The binder covered a stretch of exposed β-strand, and the loops beside it, on a DUF4440 domain-containing protein from Burkholderiales. Much of this surface consisted of small side chains, with accessible backbone between them and charged residues around the rim. All structures and changes in binding described here were computed, and none was checked by measurement.

Target sequence: MFKKWMHLCAAVICSMSIAHGAAAAPDEERVAEQVEQLRAAMLHPGDRAALDRLALDELSYGHSNGKVQDKAEFIGALVSGASDFTSIALSDQSVKISGDTAVVRHTLVAVTNDSGKPGNVSLKILMVWKKDSGHWRLLARQAVRFNA

Starting binder sequence: QEQEPFTKARAELFAKAVREQAKRKGPEGKEYAKKVLDELYQSLKEAIEKDPDAREAFELFLKLLLQ

Predicted starting complex, target first:
């Protein structure tokens, strides 16, 4: 079974038709890259230094249930496994630049294992990023749950 | 809420997201798609083995990547 799925997965990727996207403006592309780095860092929070660099000290991180975390609480929950993402996929992403501020929206779907309890979540995300000393860093994030 | 099952609707959202992100990555899109697919499978492998509905949803995900 596992070997069959690995072979099928390889065949699926080889047969995918993937078109090249148009190059974004430098800031939109830079913000999108930081969003991807945040996705990766949330999947592998053992490197807390990466999470620390991606967020401003003023971070306000809102969950779909109304809970709001500051930066230390956000990083702590990921490092401890109280929040544990095992897969994250993002779609419908938009990036809008206004000076040193960027507004990002996307749909997030994830597989989770919060405190060792398997789960799945589907969210509409708003993010605010700020350009700080030449680097785009996360200032605010709010999630709203939706049912598929 | 955090313990919702892996459903066909979520499989559709994952497939859409993988295809969109692969498109955005341009030449690196195929490697990106492979990485996310492997991550998703490893996340779900126990559920796939134990729950026929999760297995069916994951099979739908794979089918949608082929189109």
């Amino acid at each position: 079974m596992f070997k069959k799925w690995m072979h099928l997965c390889a065949a699926v990727i080889c047969s995918m038709s993937i078109a090249h996207g148009a190059a974004a403006a430098p800031d939109e592309e830079r913000v999108a890259e930081q969003v991807e780095q945040l996705r990766a860092a949330m999947l592998h929070p053992g490197d807390r230094a990466a999470l620390d660099r991606l967020a401003l000290d003023e971070l306000s991180y809102g969950h779909s249930n109304g809970k709001v975390q500051d930066k230390a609480e956000f990083i702590g929950a990921l490092v401890s496994g109280a929040s544990d993402f095992t897969s994250i996929a993002l779609s419908d992403q938009s990036v809008k630049i206004s000076g040193d501020t960027a507004v990002v929206r996307h749909t997030l779907v994830a597989v989770t294992n919060d405190s060792g309890k398997p789960g799945n979540v589907s969210l509409k995300i708003l993010m605010v990023w700020k350009k700080d000393s030449g680097h785009w860093r996360l200032l605010a994030r709010q999630a709203v749950r939706f049912n598929a | 809420q955090e313990q919702e099952p892996f459903t066909k609707a979520r499989a559709e959202l994952f497939a859409k997201a993988v295809r969109e992100q692969a498109k955005r990555k341009g030449p690196e899109g195929k490697e990106y798609a492979k990485k996310v697919l492997d991550e998703l499978y490893q996340s779900l492998k126990e559920a796939i083995e134990k729950d026929p509905d999760a297995r069916e949803a994951f099979e739908l995900f794979l089918k949608l990547l082929l189109q």

The binder had three helices. The first lay across the target's strands near Ala89 and Val109, the second reached target Arg39 and Thr86, and the N-terminal loop ran past target Asn120. Each candidate was made from the template, meaning the best design so far, and compared with it.

## Candidate 1: Phe14 and Leu62

Consider p.Phe14Val together with p.Leu62Met. Relative to the template, the predicted affinity was sharply lowered. Binder Phe14, on the first helix, had rested against target Ser87, Ala89, Val109, Ala110 and Val111, whereas Leu62, on the third, had no regular partner. The mutant could not be placed reliably on the target. Valine was probably too short to cover that patch, although the two mutations were not separated.

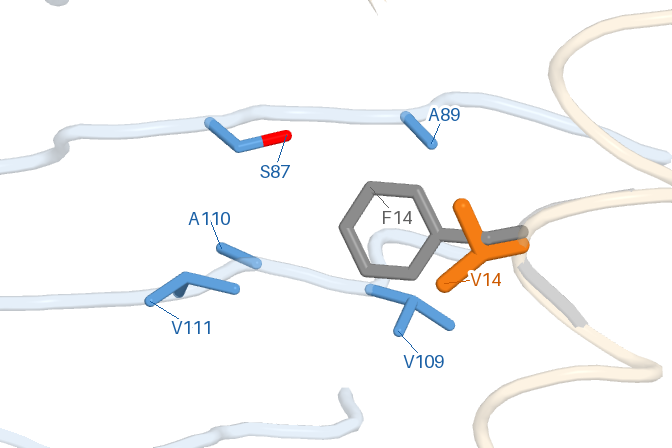
The p.Phe14Val site with target Ser87, Ala89, Val109, Ala110 and Val111, showing the old side chain in gray, the new one in orange and target residues in blue. Throughout, dashed lines are the polar contacts of just the one model drawn; the description keeps to bonds found in a majority of the models.

## Candidate 2: Lys30

Predicted binding by the p.Lys30Arg variant resembled that of the template. At this position on the binder's second helix, neither lysine nor arginine kept up a contact with the target. The charge was preserved, and the guanidinium group evidently found nothing new to hold.

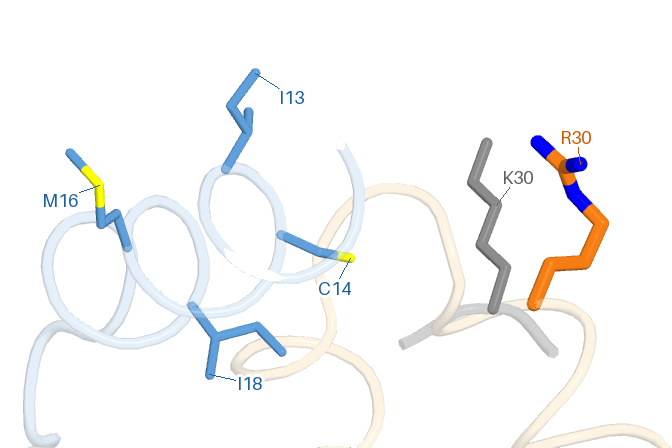
The p.Lys30Arg site with target Ile13, Cys14, Met16 and Ile18.

## Candidate 3: Phe14

Next came p.Phe14Glu, which was predicted to worsen binding severely. The ring's contacts around target Ala89, Val109 and Val111 gave way to a model with no dependable binding mode. A carboxylate is costly to strip of water, and this largely nonpolar patch offered no positive charge in return. With only one mutation, the loss could be assigned to binder position 14.

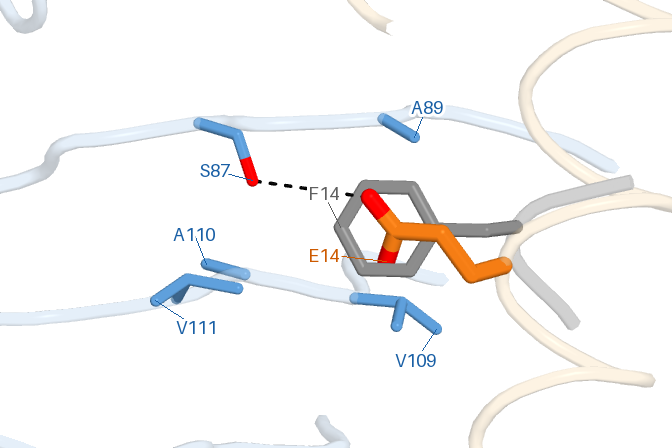
The p.Phe14Glu site with target Ser87, Ala89, Val109, Ala110 and Val111.

## Candidate 4: Lys30

With p.Lys30Met, the computed affinity was neither appreciably raised nor lowered. Methionine, like the lysine before it, had no persistent partner on the target. Since both arginine and an uncharged side chain were tolerated, the charge at binder position 30 seemed to matter little.

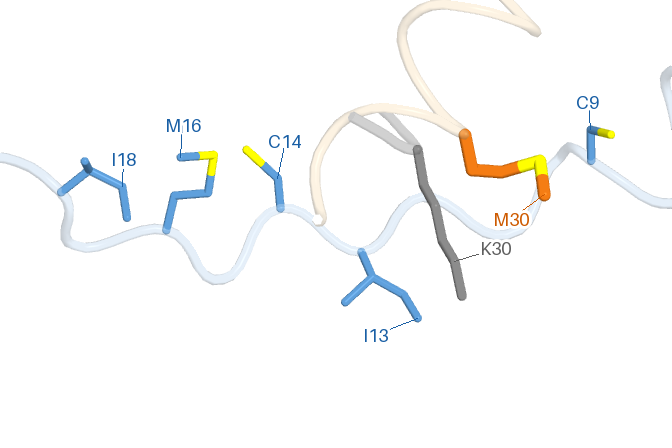
The p.Lys30Met site with target Cys9, Ile13, Cys14, Met16 and Ile18.

## Candidate 5: Phe14

Binding by the p.Phe14Tyr variant surpassed that of the template in the prediction. The binder's ring still lay against target Ala89, Val109 and Ala110, but the residue now also hydrogen-bonded to the Ser87 side chain and to the backbone of Ser87 and Val111. Tyrosine appeared to suit both aspects of this patch, covering its nonpolar floor while offering a neutral hydroxyl to the polar edge. This candidate became the template.

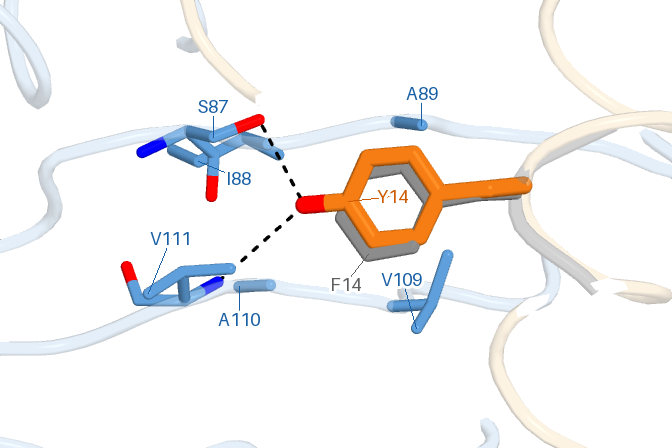
The p.Phe14Tyr site with target Ser87, Ile88, Ala89, Val109, Ala110 and Val111.

## Candidate 6: Pro5

Consider p.Pro5Tyr, which weakened modelled binding greatly. Pro5, in the binder's N-terminal loop, had only grazed target Asn120. Tyrosine leaned against target Pro118 and made a backbone hydrogen bond to Asn120, but the binder shifted. Its Glu4 and Phe6 lost interactions with Asn120, and its Arg10 left target Val109. Proline restricts the backbone, so exchanging it for a bulky, freer residue may have unsettled the loop at a cost the new contacts could not repay.

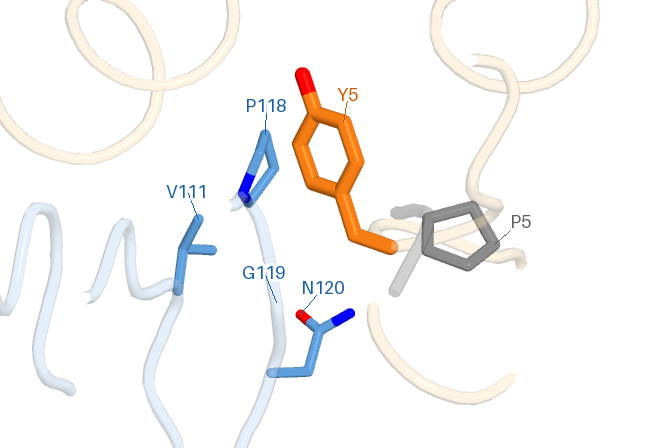
The p.Pro5Tyr site with target Val111, Pro118, Gly119 and Asn120, the old binder superposed on the new pose.

## Candidate 7: Lys45

For p.Lys45Phe, the predicted affinity fell below the template's. Neither residue at this site on the binder's second helix engaged the target consistently, so the contacts did not explain the decline. An aromatic ring left exposed to solvent was one possible cause.

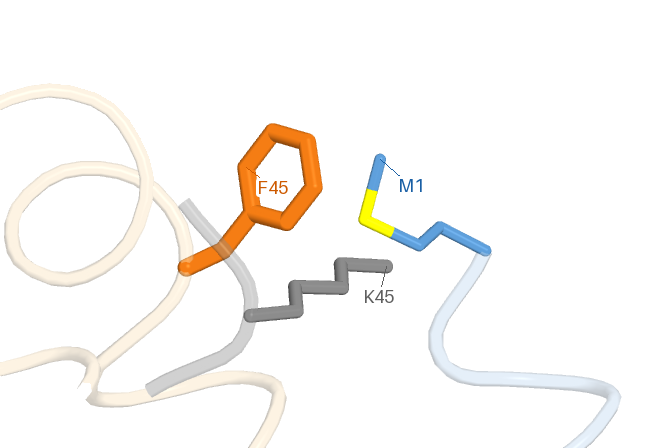
The p.Lys45Phe site with target Met1.

## Candidate 8: Val18

Computed binding by the p.Val18Thr variant trailed that of the template. Val18, on the binder's first helix, had brushed target Met16, and threonine did not keep that contact. The binder moved, its Arg10 gaining a hydrogen bond to the target's Val121 backbone and its Tyr14 settling against target Ser87. Meanwhile, binder Glu4 and Phe6 lost interactions with target Asn120, and Arg10 lost target Val109. Threonine has nearly the shape of valine, which suggested that its polarity had disturbed the seating of the helix.

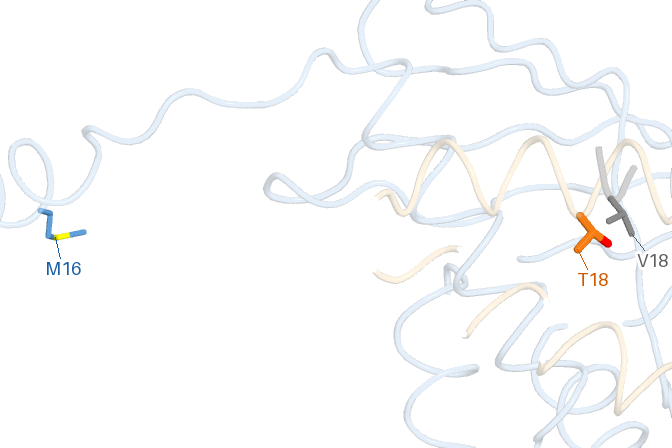
The p.Val18Thr site with target Met16.

## Candidate 9: Lys25

The mutation p.Lys25Gln was predicted to worsen binding. Lys25, near the end of the binder's first helix, had been in marginal contact with target Glu36, while glutamine had no lasting partner. The pose changed, drawing binder Lys16 away from target Ser91 and bringing binder Lys35 near the similarly charged target Arg39. Even a loosely held lysine may have supplied useful attraction to this acidic rim.

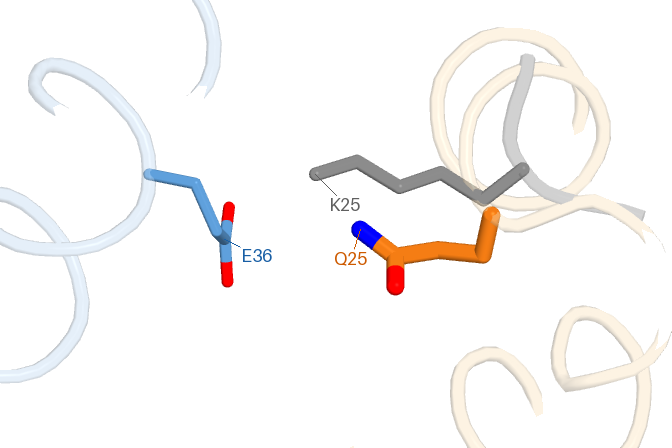
The p.Lys25Gln site with target Glu36.

## Candidate 10: Gln1 and Arg24

Consider p.Gln1Asp combined with p.Arg24Tyr. The modelled affinity was greatly lowered. At the binder's N-terminus, glutamine had been free and aspartate just reached target Lys117. On the first helix, Arg24 had formed a salt bridge with target Glu36, which tyrosine replaced with nothing durable. As the binder repositioned, its Glu4 paired with target Arg145 and its Tyr14 lost the hydrogen bond to target Val111. The missing arginine was the likelier cause, but it was not tested alone.

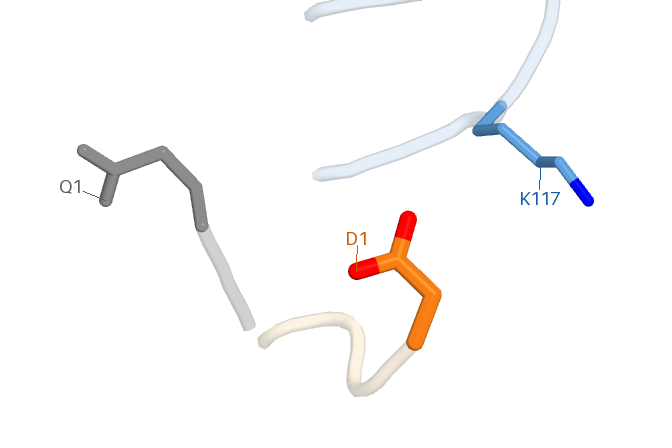
The p.Gln1Asp site with target Lys117, the old binder superposed on the new pose.

## Candidate 11: Tyr14 and Arg24

Predicted binding by the variant carrying p.Tyr14Phe and p.Arg24Gln fell far behind the template's. Phenylalanine covered the original patch on the target but made none of tyrosine's hydrogen bonds, and glutamine gave up the salt bridge to target Glu36. Binder Glu4 also lost its backbone pairing with target Asn120, and binder Arg10 lost target Val109. Candidate 5 had already shown the hydroxyl's value, and removing the arginine's charge plausibly added to the damage.

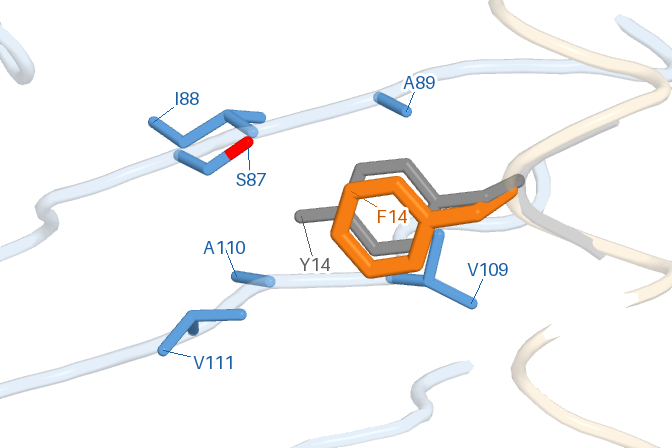
The p.Tyr14Phe site with target Ser87, Ile88, Ala89, Val109, Ala110 and Val111.

## Candidate 12: Ala17

Next was p.Ala17Thr, which impaired computed binding severely. Ala17, one helical turn from binder Tyr14, had sat against target Ala89 and Leu90. With threonine, no trustworthy arrangement of the complex emerged. Helix and strand approached closely here, and there was probably room for a methyl group but not for a β-branched side chain.

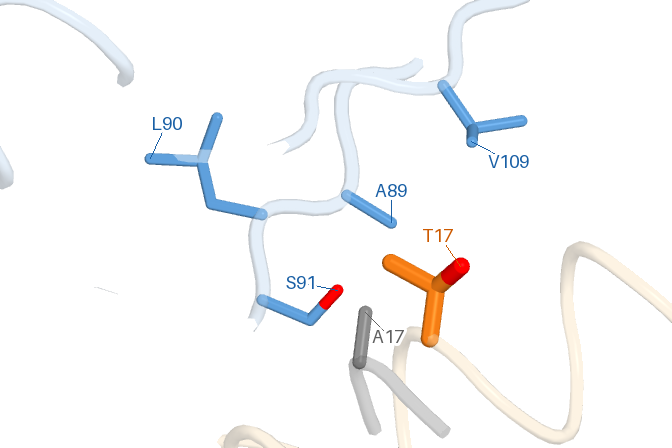
The p.Ala17Thr site with target Ala89, Leu90, Ser91 and Val109.

## Candidate 13: Tyr14 and Leu44

With p.Tyr14Leu and p.Leu44Asp together, the predicted affinity dropped steeply. Binder Tyr14 had provided both ring contacts and hydrogen bonds, and Leu44, on the second helix, had lain against target Val111. The mutant had no well-defined position on the target. Leucine lacked the flat ring and its hydroxyl, while aspartate put a charge where a hydrocarbon contact had been, so either could have been responsible.

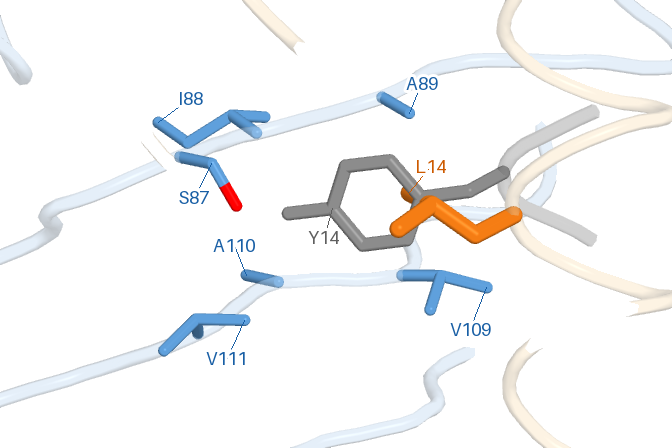
The p.Tyr14Leu site with target Ser87, Ile88, Ala89, Val109, Ala110 and Val111.

## Candidate 14: Leu44

Binding by the p.Leu44Met variant was modelled as weaker than the template's. Methionine did not maintain leucine's contact with target Val111. Binder Lys35 gained a salt bridge to target Glu36, though it also approached target Arg39, and binder Ser43 gained contact with target Thr86. On the first helix, Arg10 and Lys16 lost target Val109 and Ser91, respectively. Hydrophobicity alone seemed insufficient at position 44, where leucine's branched shape may have fitted better.

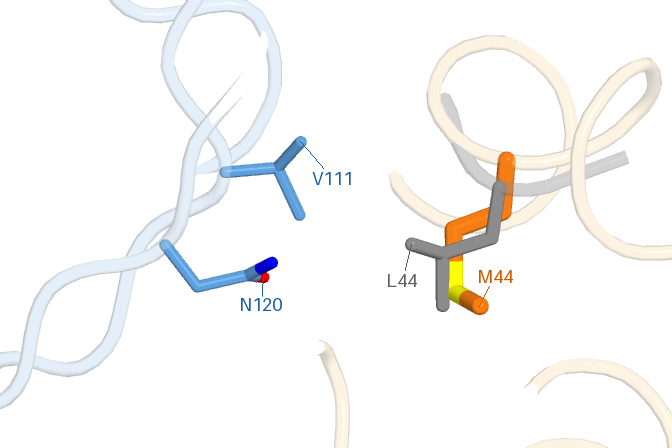
The p.Leu44Met site with target Val111 and Asn120.

## Candidate 15: Leu13

Consider p.Leu13Met, which reduced predicted binding. Leu13, on the binder's first helix, had nestled against target Val109 and Phe146. Methionine kept both and extended to target Ala148, but binder Arg10 lost target Val109 and binder Lys16 lost target Ser91. The longer, more flexible side chain may have gained its reach at its neighbours' expense.

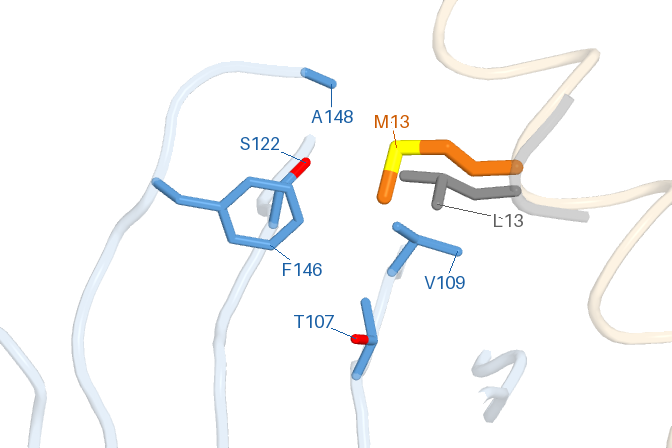
The p.Leu13Met site with target Thr107, Val109, Ser122, Phe146 and Ala148.

## Candidate 16: Glu4

With p.Glu4Ser, the computed affinity was raised above the template's. Glu4, in the binder's N-terminal loop, had held target Asn120 through packing and backbone hydrogen bonds, whereas serine only skimmed it. Binder Phe6, Arg10 and Tyr14 also lost links to target Asn120, Val109 and Val111, respectively. In exchange, Tyr14 settled against target Ser87, binder Lys25 formed a salt bridge with target Glu33, and binder Lys45 met target Phe2.

A smaller residue may have let the helices seat better, although the local contacts did not account for the gain. The result also showed that links lost in several weaker candidates were not indispensable. This candidate became the template.

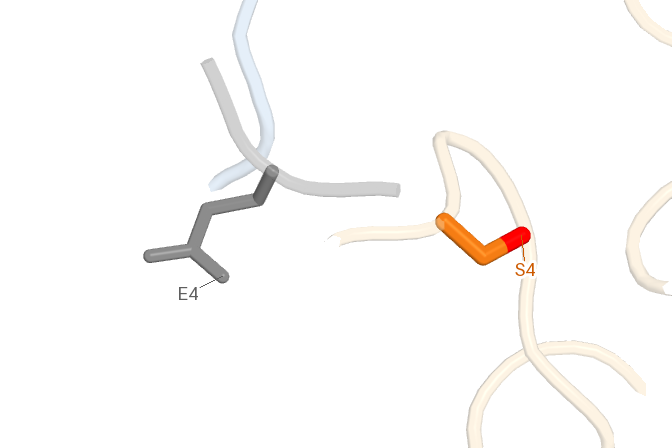
The p.Glu4Ser site, with the old binder superposed on the new pose and no target residue close enough to draw.

## Candidate 17: Arg19 and Glu59

Predicted binding by the variant with p.Arg19Lys and p.Glu59Arg exceeded that of the template. On the binder's first helix, Arg19 had hydrogen-bonded to the target's Ser17 backbone, a bond lysine did not retain. On the third helix, Arg59 lay against target Trp5, as glutamate had. Binder Arg10 gained hydrogen bonds to target Asn120 and the Ala110 backbone, while binder Lys16 lost target Ser91. Arginine can interact favourably with an indole ring, but neither mutation could be credited separately. Both were kept.

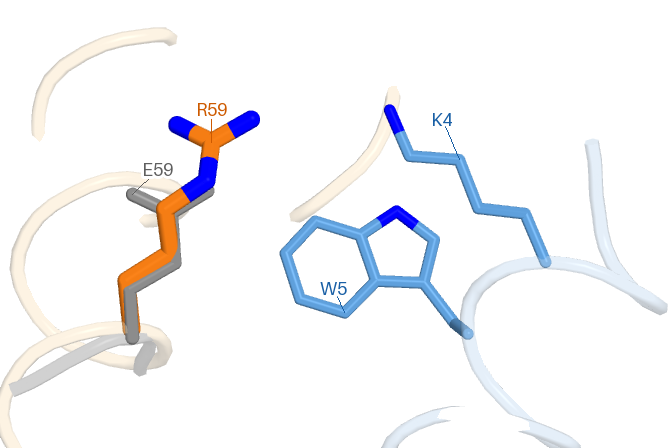
The p.Glu59Arg site with target Lys4 and Trp5.

## The resulting binder

Candidate 17 was the best design overall, carrying p.Glu4Ser, p.Phe14Tyr, p.Arg19Lys and p.Glu59Arg. Its predicted binding was far stronger than that of the starting design, and its interface was modelled with confidence.

Final binder sequence: QEQSPFTKARAELYAKAVKEQAKRKGPEGKEYAKKVLDELYQSLKEAIEKDPDAREAFRLFLKLLLQ

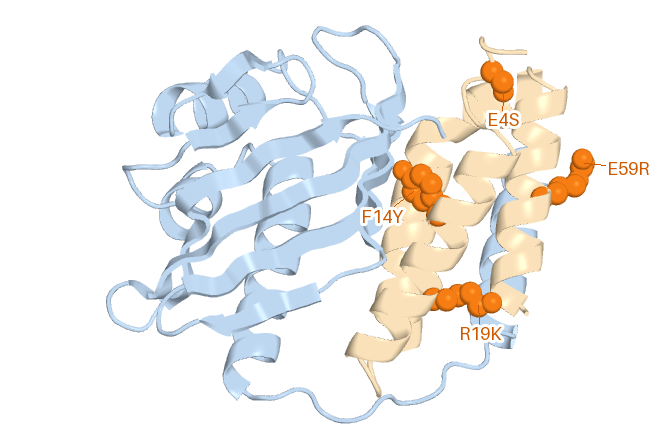
The whole final complex, with the target in pale blue, the binder in pale orange and side chains that differ from the start as orange spheres.

## What the target asked of a binder

The predictions favoured a close fit between the binder's first helix and the target's strands. That meant tyrosine at binder position 14, with its ring over target Ala89 and Val109 and its hydroxyl at Ser87. It also meant a small alanine at 17 and leucine at 13, against target Val109 and Phe146. Binder Arg10 supplied hydrogen bonds around target Asn120 and Ser122, though it was never varied.

At the rim, the models favoured positive residues at binder positions 24 and 25, which finally paired with target Glu29 and Glu33; the evidence for 24 came only from double mutants. Binder Lys16 and Glu39 formed further salt bridges with target Asp92 and Arg39. The second and third helices presented largely nonpolar side chains to the target's N-terminal helix around Trp5, Cys9 and Val12, a face left mostly untested. Binder position 30 tolerated both substitutions tried, and serine was preferred to glutamate at 4.

The predictions argued against a negative charge or loss of the ring at binder position 14, threonine at 17 or 18, methionine at 13 or 44, tyrosine in place of Pro5, and phenylalanine at 45. New contacts were not enough to improve predicted binding when they came with a poorer fit elsewhere.